User: This antibody Fv is a starting design against HxsD, a His-Xaa-Ser system protein from Chryseobacterium.

Target: MEVIDFESKSWFFLSNDKDYYIDVNCSFSFVGFNMLIQLNTSELNEYQNLGRDYLNSLVKNIQQYALSNYNDRNIKVDVERLANEAIIKFLEESYK

Starting design: VH: EVQLLESGGGVVQPGGSLRLSCAASGFTFILYDMNWVRQAPGRGLEWVSAINDDGDTIYYADSVKGRFTISRDNSKNTLYLQMNSLRAEDTAVYYCAKTPNPWLDPPRHSGIDYWGQGTLVTVSS VL: DIVMTQSPLSLPVTPGEPASISCRSSQSLLEGTPEDALDWYLQKPGQSPQLLIYLASNRYSGVPDRFSGSGSGTDFTLKISRVEAEDVGVYYCMQRLQDPLTFGQGTRLEIK

Computed backbone of the complex, before any changes:
């Protein structure tokens, strides 16, 4: 699992083999939660065509419709742990 | 271990100024949002101000807006509170407090998880 | 501002008996998140506040299982199943749905 792109305070884009994930910060003032979403075939095709601009659009939708549209896609357990470890390593290297 | 040590409290006259410092250690300071919370003697807790990790998002309680300025020096692992135009009602113990990082700290989004020992500010004529 | 109202303000308890503290908010704390934006703190005599319960019902690390939080929306409860001498102090609820963050007035728990 590797971080391949990010936007500070907003999202991390990760890959593991052929699978792609977006970890999104869904914060409202002092309350927040994260959504870890695996990109489906359509979303991955859009990313391949539009790159980072698509990721920013996807993140905006996830933040706006997190509970209504994306909650069932929120990944937990083992994949979440791998994503957390990759992000921690990336942040520690970036600030040290 | 996380440590937050406040300093700079003291006795000051109304209308005076005071600068509080909070020395942080035991965690990577630049990755964390920080807060000031105060407690008047014999009274309850009152949130004062918050600043995000980069220092570009800042919040204040209405009671201190325009008089207090929160800031941070990430190269020195230090949080500051500049207090101007002090009033008798600002008399309190001031706590420095840490908010967990939403990506680094399980449990994520746990609220204010570590508090310093506090420093006393007395505004008295 | 969201007003947080605690009751009772003073709670004398016999050791080994249960205790219950109520917190009410002036508006719903379940807004755009999967969990209520309500935390509970304990301030023991001469100490700084410590986190007990976050997001209404989650025990913070190292908090004994005799502490539990419940409620949703505007009505919240902190329960201690069997009060021990070390539980003495002032309990605060705090909302963090929106700025300014606001605390209840505090509930002083004492052994009688």
């Amino acid at each position: 699992m590797e971080v391949i792109d990010f936007e500070s305070k907003s999202w991390f884009f990760l890959s593991n083999d052929k699978d792609y994930y977006i970890d999104v910060n869904c914060s409202f003032s002092f309350v927040g939660f994260n959504m870890l979403i695996q990109l489906n075939t359509s979303e991955l095709n859009e990313y391949q065509n539009l790159g980072r601009d698509y990721l920013n659009s996807l993140v905006k939708n996830i933040q706006q419709y997190a509970l209504s549209n994306y909650n069932d896609r929120n990944i937990k357990v083992d994949v979440e742990r791998l994503a957390n470890e990759a992000i921690i390593k990336f942040l520690e290297e970036s600030y040290k | 271990e996380v440590q937050l040590l406040e300093s700079g409290g003291g006795v000051v006259q109304p209308g005076g100024s005071l600068r509080l410092s909070c020395a942080a250690s035991g965690f990577t300071f630049i990755l964390y949002d920080m807060n000031w919370v105060r407690q008047a003697p014999g009274r309850g807790l009152e949130w004062v101000s918050a600043i995000n990790d980069d220092g570009d998002t800042i919040y204040y309680a209405d009671s201190v807006k325009g008089r207090f300025t929160i800031s941070r020096d990430n190269s020195k692992n230090t949080l500051y509170l500049q207090m101007n135009s002090l009033r008798a009602e600002d008399t309190a113990v001031y706590y420095c407090a840490k908010t967990p990082n939403p990506w680094l700290d399980p449990p994520r989004h746990s609220g204010i998880d570590y508090w310093g020992q506090g420093t006393l500010v007395t505004v008295s004529s | 501002d969201i007003v947080m109202t605690q009751s009772p303000l003073s709670l004398p308890v016999t050791p080994g008996e249960p205790a219950s503290i109520s917190c009410r908010s002036s508006q719903s704390l379940l807004e755009g998140t999967p969990e209520d934006a309500l935390d509970w703190y304990l301030q023991k005599p001469g100490q700084s506040p410590q986190l007990l319960i976050y997001l209404a019902s989650n025990r913070y690390s190292g908090v004994p299982d005799r502490f539990s939080g419940s409620g949703s929306g505007t009505d919240f409860t902190l329960k201690i199943s069997r009060v021990e001498a070390e539980d003495v102090g002032v309990y605060y609820c705090m909302q963090r749905l929106q700025d300014p963050l606001t605390f209840g007035q505090g509930t002083r728990l004492e052994i009688k």

How does it sit?

Model: The structures are computed, and each effect on binding is a judgment from a model's assessment of the interface, not a measurement. H: and L: mark the heavy and light chains, unprefixed residues are the target's, and numbering is sequential along each chain.

In CDR-H3, H:W103 lies against K9, S10, F12, N25 and I87, while H:L104 meets helix residues I88 and L91. H:R108 forms a salt bridge with D23, and H:H109 hydrogen-bonds to strand residues G32 and N34. The target's loop residue F30 nestles among H:W47, H:A50, H:Y59, L:D99 and L:L101.

User: What happens in the first round, with L:Y60→F + L:D99→T?

Model: It ranks about level with the start, which remains the running best. L:60, in CDR-L2, has no lasting target contact with either ring. In CDR-L3, threonine rests against F30 as aspartate does, suggesting that this contact needs no charge.

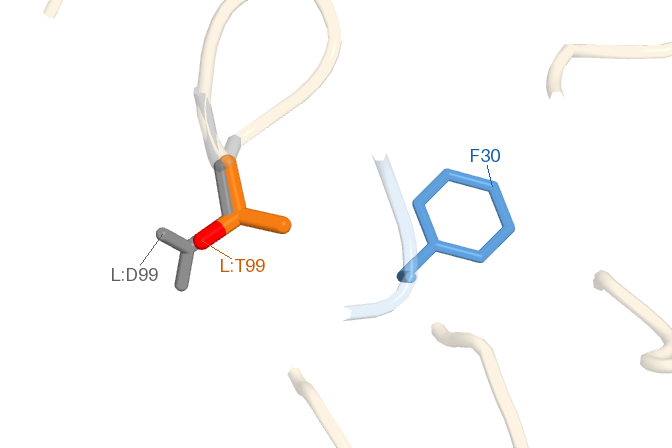
L:D99→T beside F30, with the old binder laid onto the new pose, the old side chain gray, the new one orange and the target blue. Dashes in these pictures mark polar contacts in a single prediction; the discussion ignores those that don't recur across predictions.

User: And H:D53→I + L:L97→A?

Model: Predicted binding is essentially unchanged, so neither is kept. Isoleucine removes a CDR-H2 salt bridge to K9, while L:97 only grazes the target before and after. New hydrogen bonds from H:W103 to D23 and H:S110 to G32 may offset the loss.

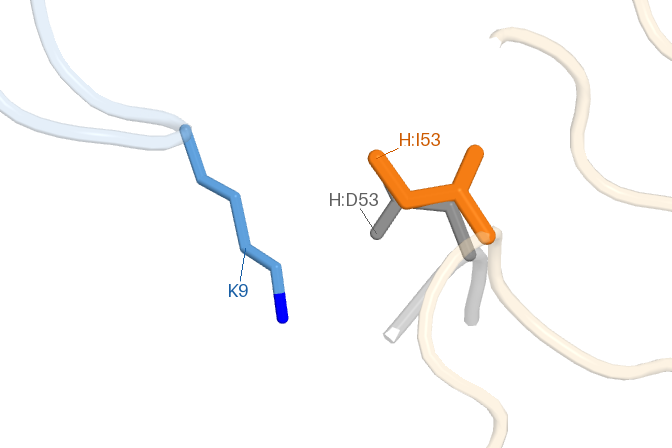
H:D53→I beside K9.

User: What about H:P102→D + L:P34→R?

Model: That ranks lower than the start. Originally, L:P34 in CDR-L1 lies against F33 and L67, and H:P102 brushes N25 and N34. The variant cannot be placed reliably, so its contacts are unknown. Swapping rigid prolines for charged residues may loosen the loops or suit the hydrophobic F33 patch poorly.

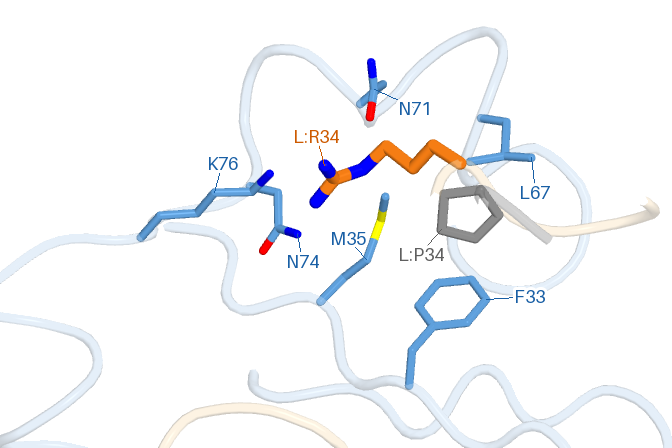
L:P34→R with nearby F33, M35, L67 and K76.

User: How does H:I30→R + H:W103→F fare?

Model: It is predicted to bind far more tightly and becomes the running best. The smaller ring at H:103 keeps F12, N25 and I87 and exchanges K9 and S10 for D23 and N34, perhaps fitting better against the strands. In CDR-H1, arginine retains isoleucine's contact with Y95, and nearby H:T28 gains a hydrogen bond to E92. The changes arrive together, so neither earns sole credit.

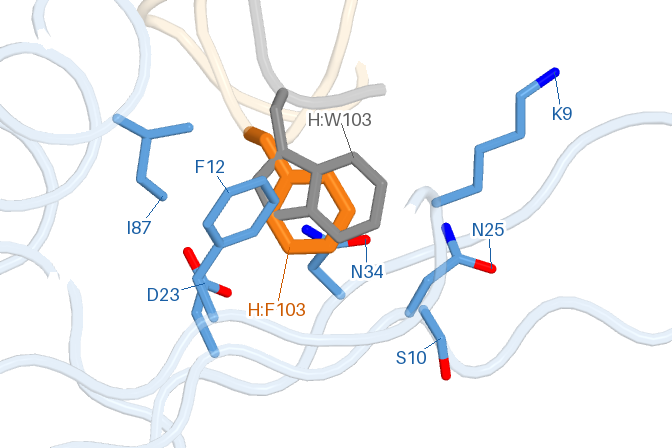
H:W103→F among K9, S10, F12, D23, N25, N34 and I87.

User: From there, what does H:R30→Y + H:F103→Q do?

Model: It comes out far behind the running best in the prediction. There is no dependable pose to interpret. Flexible, polar glutamine plausibly cannot replace an aromatic ring against F12 and I87, though replacing the arginine beside Y95 may also matter.

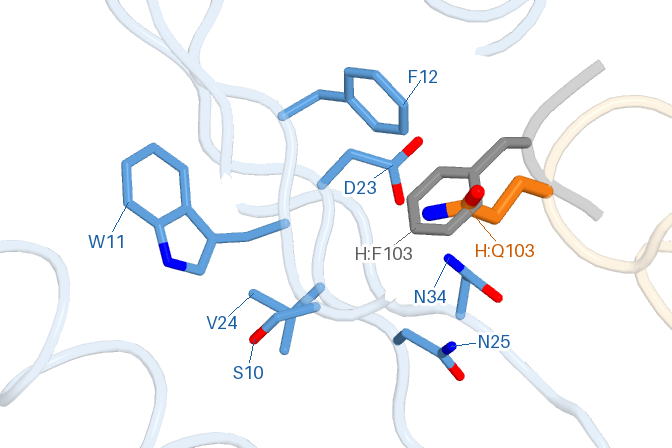
H:F103→Q with W11, F12, D23, N25 and N34.

User: And H:R108→W + L:R96→Q?

Model: This pair ranks far lower. Tryptophan lies against G32 and F33, giving up arginine's salt bridge to D23 and hydrogen bond to N84, while neighboring H:H109 loses F33 and N34. Glutamine at L:96 only skims V31, where arginine makes fuller contact. Losing a positive charge beside acidic D23 and E80 is a likely cost.

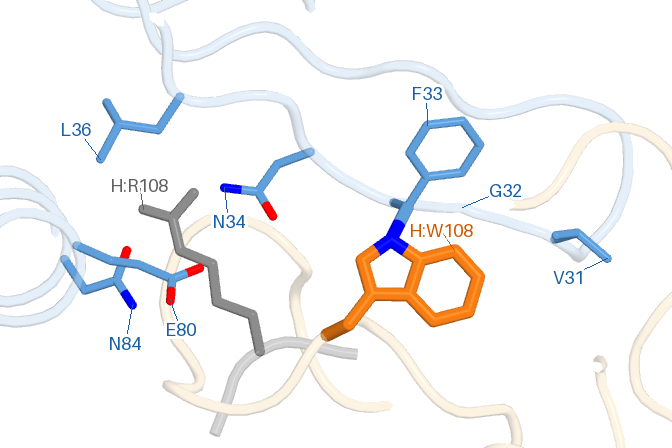
H:R108→W with G32, F33, N34, E80 and N84.

User: What comes of H:I58→T + L:Y60→F?

Model: It ranks higher, and both changes carry forward. Neither position, in CDR-H2 and CDR-L2 respectively, touches the target consistently before or after, so direct contacts do not explain the gain. Elsewhere, H:F103 picks up W11, the H:L104 backbone bonds to N84, and H:R108 pairs backbones with N34 as H:H109 releases it. The effect may be indirect.

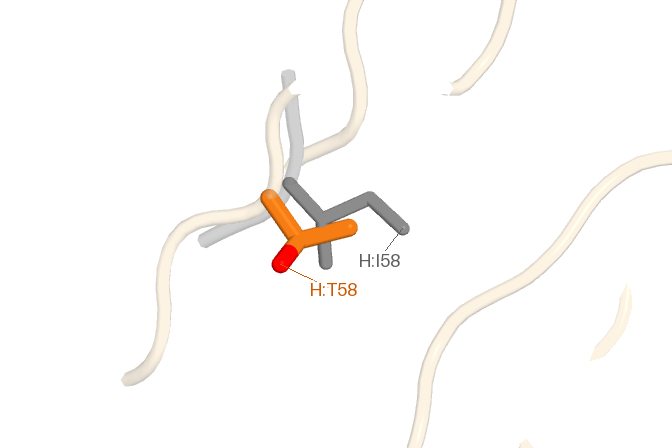
H:I58→T, with no target residue close enough to draw.

User: How about H:L104→T + H:R108→L?

Model: Binding is predicted to be much weaker. At H:104, threonine keeps I88 but loses I87 and the backbone bond to N84. Leucine at H:108 makes no steady contact, whereas arginine bridges both D23 and E80 and bonds to N34 and N84. Each seems mismatched: a small polar residue at a hydrophobic patch, and a hydrocarbon at an acidic one.

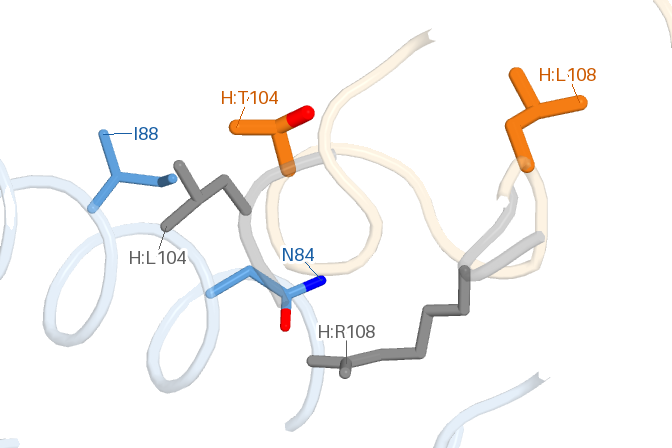
H:L104→T + H:R108→L near N84 and I88, with the old binder laid onto the new pose.

User: What does the round with L:T33→I + L:L97→I show?

Model: The variant ranks lower than the running best. L:33 touches F33 either way, and L:I97 gains a backbone hydrogen bond to S29. However, H:W47 and H:A50 lose F30, and H:R108 loses its backbone pairing with N34. These light-chain changes may disturb how the heavy chain sits, outweighing a local gain.

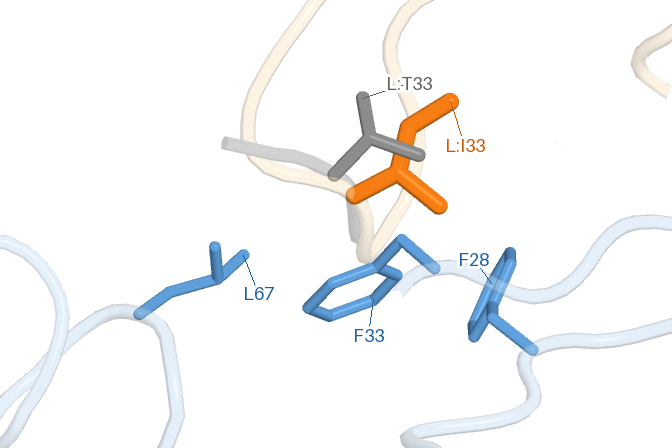
L:T33→I beside F28, F33 and L67.

User: And H:L104→W + H:R108→D?

Model: That falls far behind in the prediction. With no trustworthy placement, any explanation rests on the old contacts. Aspartate would bring negative charge toward D23 and E80, inviting repulsion, and tryptophan may be too bulky for leucine's place on I87 and I88.

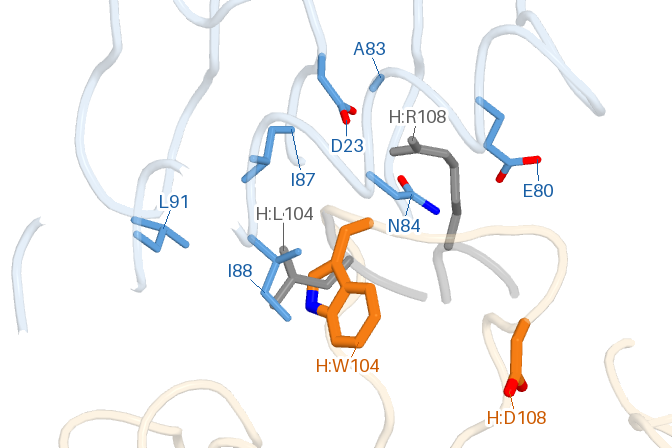
H:L104→W + H:R108→D laid onto the earlier design's pose, near D23, E80, N84, I87 and I88.

User: What happens with H:N52→D + H:P107→S?

Model: It comes out ahead in the prediction and is the new running best. Asparagine at H:52 hardly reaches K9, but the similarly sized aspartate forms a salt bridge with that loop lysine. H:107 has no stable target contact as either residue. The charge pair is the visible explanation, although removing a proline from CDR-H3 could contribute.

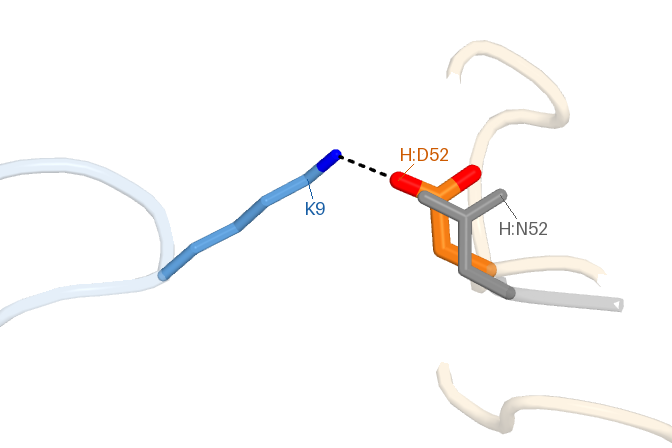
H:N52→D beside K9.

User: How does H:R30→L + L:R96→Y compare?

Model: It is predicted to bind more weakly. Leucine keeps Y95 but cannot supply the hydrogen bond that arginine now donates to the L91 backbone. Tyrosine at L:96 makes fuller contact with V31, yet H:R108 and H:S110 lose their backbone pairings with N34 and G32. The added packing apparently does not cover these losses.

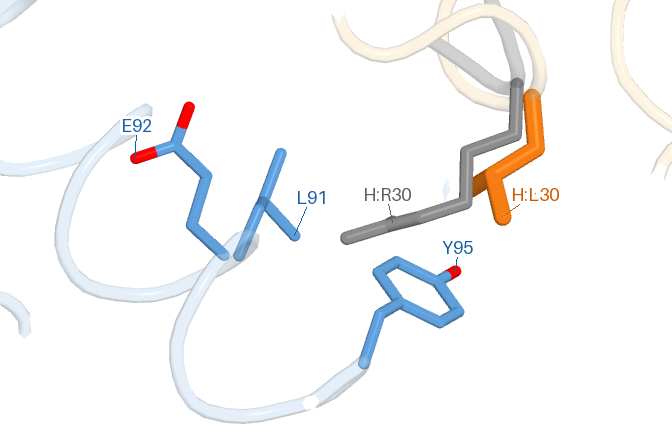
H:R30→L with L91, E92 and Y95.

User: And H:Y59→N + L:D99→S?

Model: This ranks lower. Tyrosine in CDR-H2 covers S29 and F30, whereas asparagine only grazes F30. Serine at L:99 keeps F30 but lacks aspartate's hydrogen bond to S29. The CDR-H3 backbone bonds to G32 and N34 also disappear, so a thinner grip on this target loop may unsettle contacts along the adjoining strand.

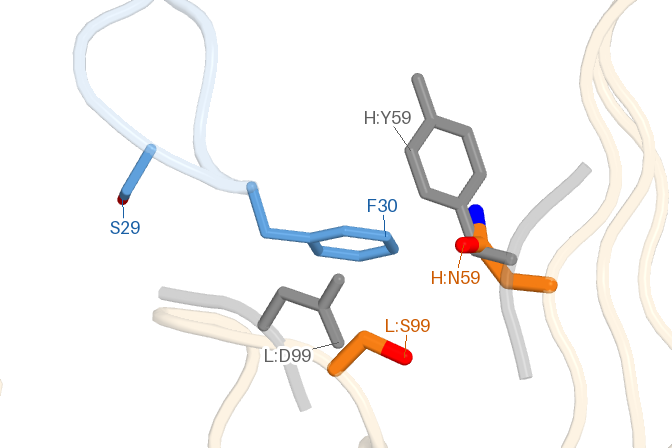
H:Y59→N + L:D99→S beside S29 and F30.

User: What about H:Y59→F + H:T99→G?

Model: The pair is predicted to bind more tightly and takes over as the running best. Phenylalanine preserves the S29 and F30 contacts, suggesting that they depend on the ring rather than the hydroxyl. H:99 has no steady target contact either way, though glycine may let CDR-H3 settle differently. H:S110 gains packing against V31, and L:D99 against S29. Which change is responsible remains open.

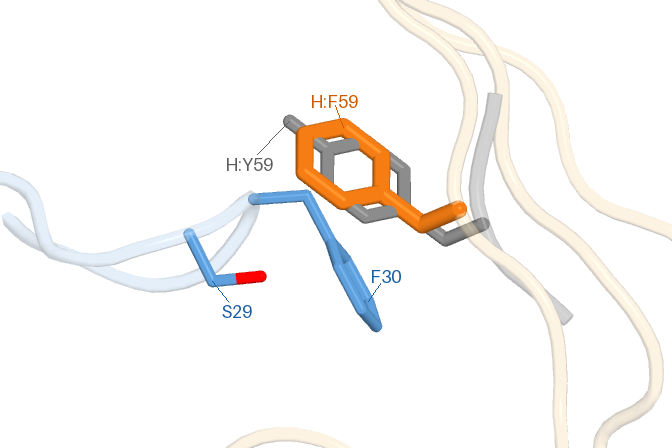
H:Y59→F beside S29 and F30.

User: What does H:P102→L + L:L97→F do?

Model: It ranks much lower. Proline rests on N34, while leucine only brushes that area, and neighboring H:F103 loses W11 and D23. L:F97 gains contact with V31, but H:F59 loses S29. Proline may hold the loop in a shape that seats H:F103, although neither of its replacements comes alone.

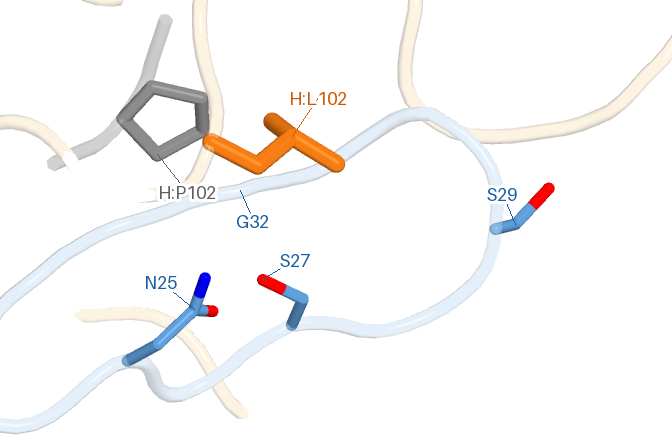
H:P102→L near N25, S27, S29 and G32, with the old binder laid onto the new pose.

User: And H:F103→Y + H:R108→H?

Model: The prediction puts it far behind. Tyrosine touches K9, F12 and L91, abandoning much of phenylalanine's site, perhaps because its hydroxyl is hard to accommodate. Histidine, shorter than arginine and mostly neutral, holds none of the contacts with D23, N34, E80 or N84. Either change could account for much of the drop.

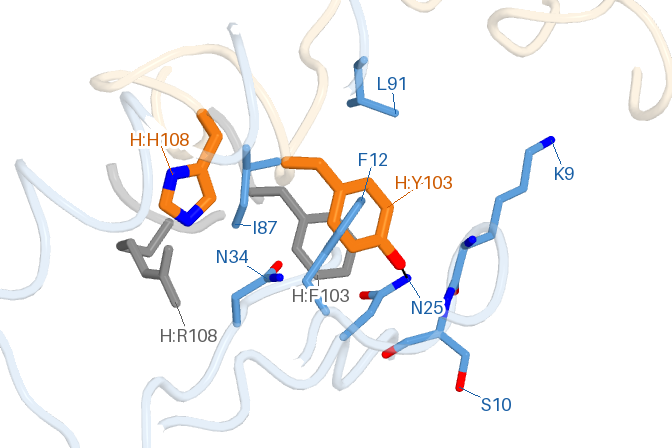
H:F103→Y + H:R108→H with K9, F12, N25, N34, I87 and L91.

User: Which design is best overall?

Model: The one carrying H:I30→R + H:N52→D + H:I58→T + H:Y59→F + H:T99→G + H:W103→F + H:P107→S + L:Y60→F. It ranks far higher than the start, and its interface is predicted with confidence.

Final design: VH: EVQLLESGGGVVQPGGSLRLSCAASGFTFRLYDMNWVRQAPGRGLEWVSAIDDDGDTTFYADSVKGRFTISRDNSKNTLYLQMNSLRAEDTAVYYCAKGPNPFLDPSRHSGIDYWGQGTLVTVSS VL: DIVMTQSPLSLPVTPGEPASISCRSSQSLLEGTPEDALDWYLQKPGQSPQLLIYLASNRFSGVPDRFSGSGSGTDFTLKISRVEAEDVGVYYCMQRLQDPLTFGQGTRLEIK

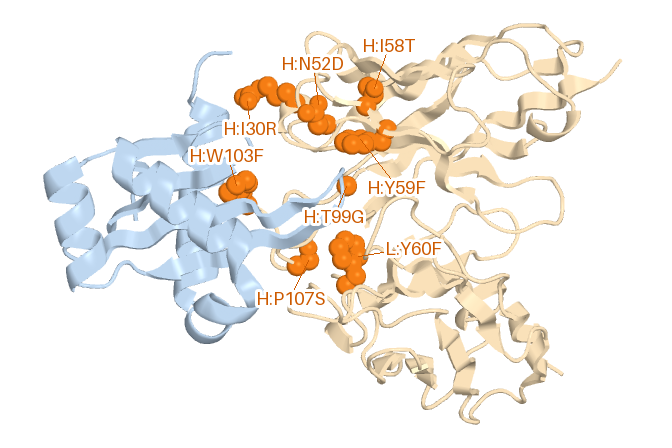
The whole final complex, with the target pale blue, the binder pale orange and side chains that differ from the start as orange spheres.

User: What does this target want from a binder?

Model: Since the changes come in pairs, preferences at single positions are inferences. The predictions favor a CDR-H3 with phenylalanine at H:103 against F12, I87 and their neighbors, leucine at H:104 on I87 and I88, and arginine at H:108 reaching D23, E80 and N84. They also favor proline at H:102 and backbone pairing with G32 and N34.

Around that core, the favored design encloses F30 with an aromatic ring at H:59, alongside H:W47, H:A50, L:D99 and L:L101. It offers K9 aspartates at H:52 and H:54, gives the L91 backbone a hydrogen-bond donor in H:R30, and keeps L:P34 against F33 and L67.

The predictions argue against replacing H:R108, adding polarity at H:103, removing the ring at H:59, or gaining a light-chain contact at the expense of the backbone bonds between CDR-H3 and the target's strand.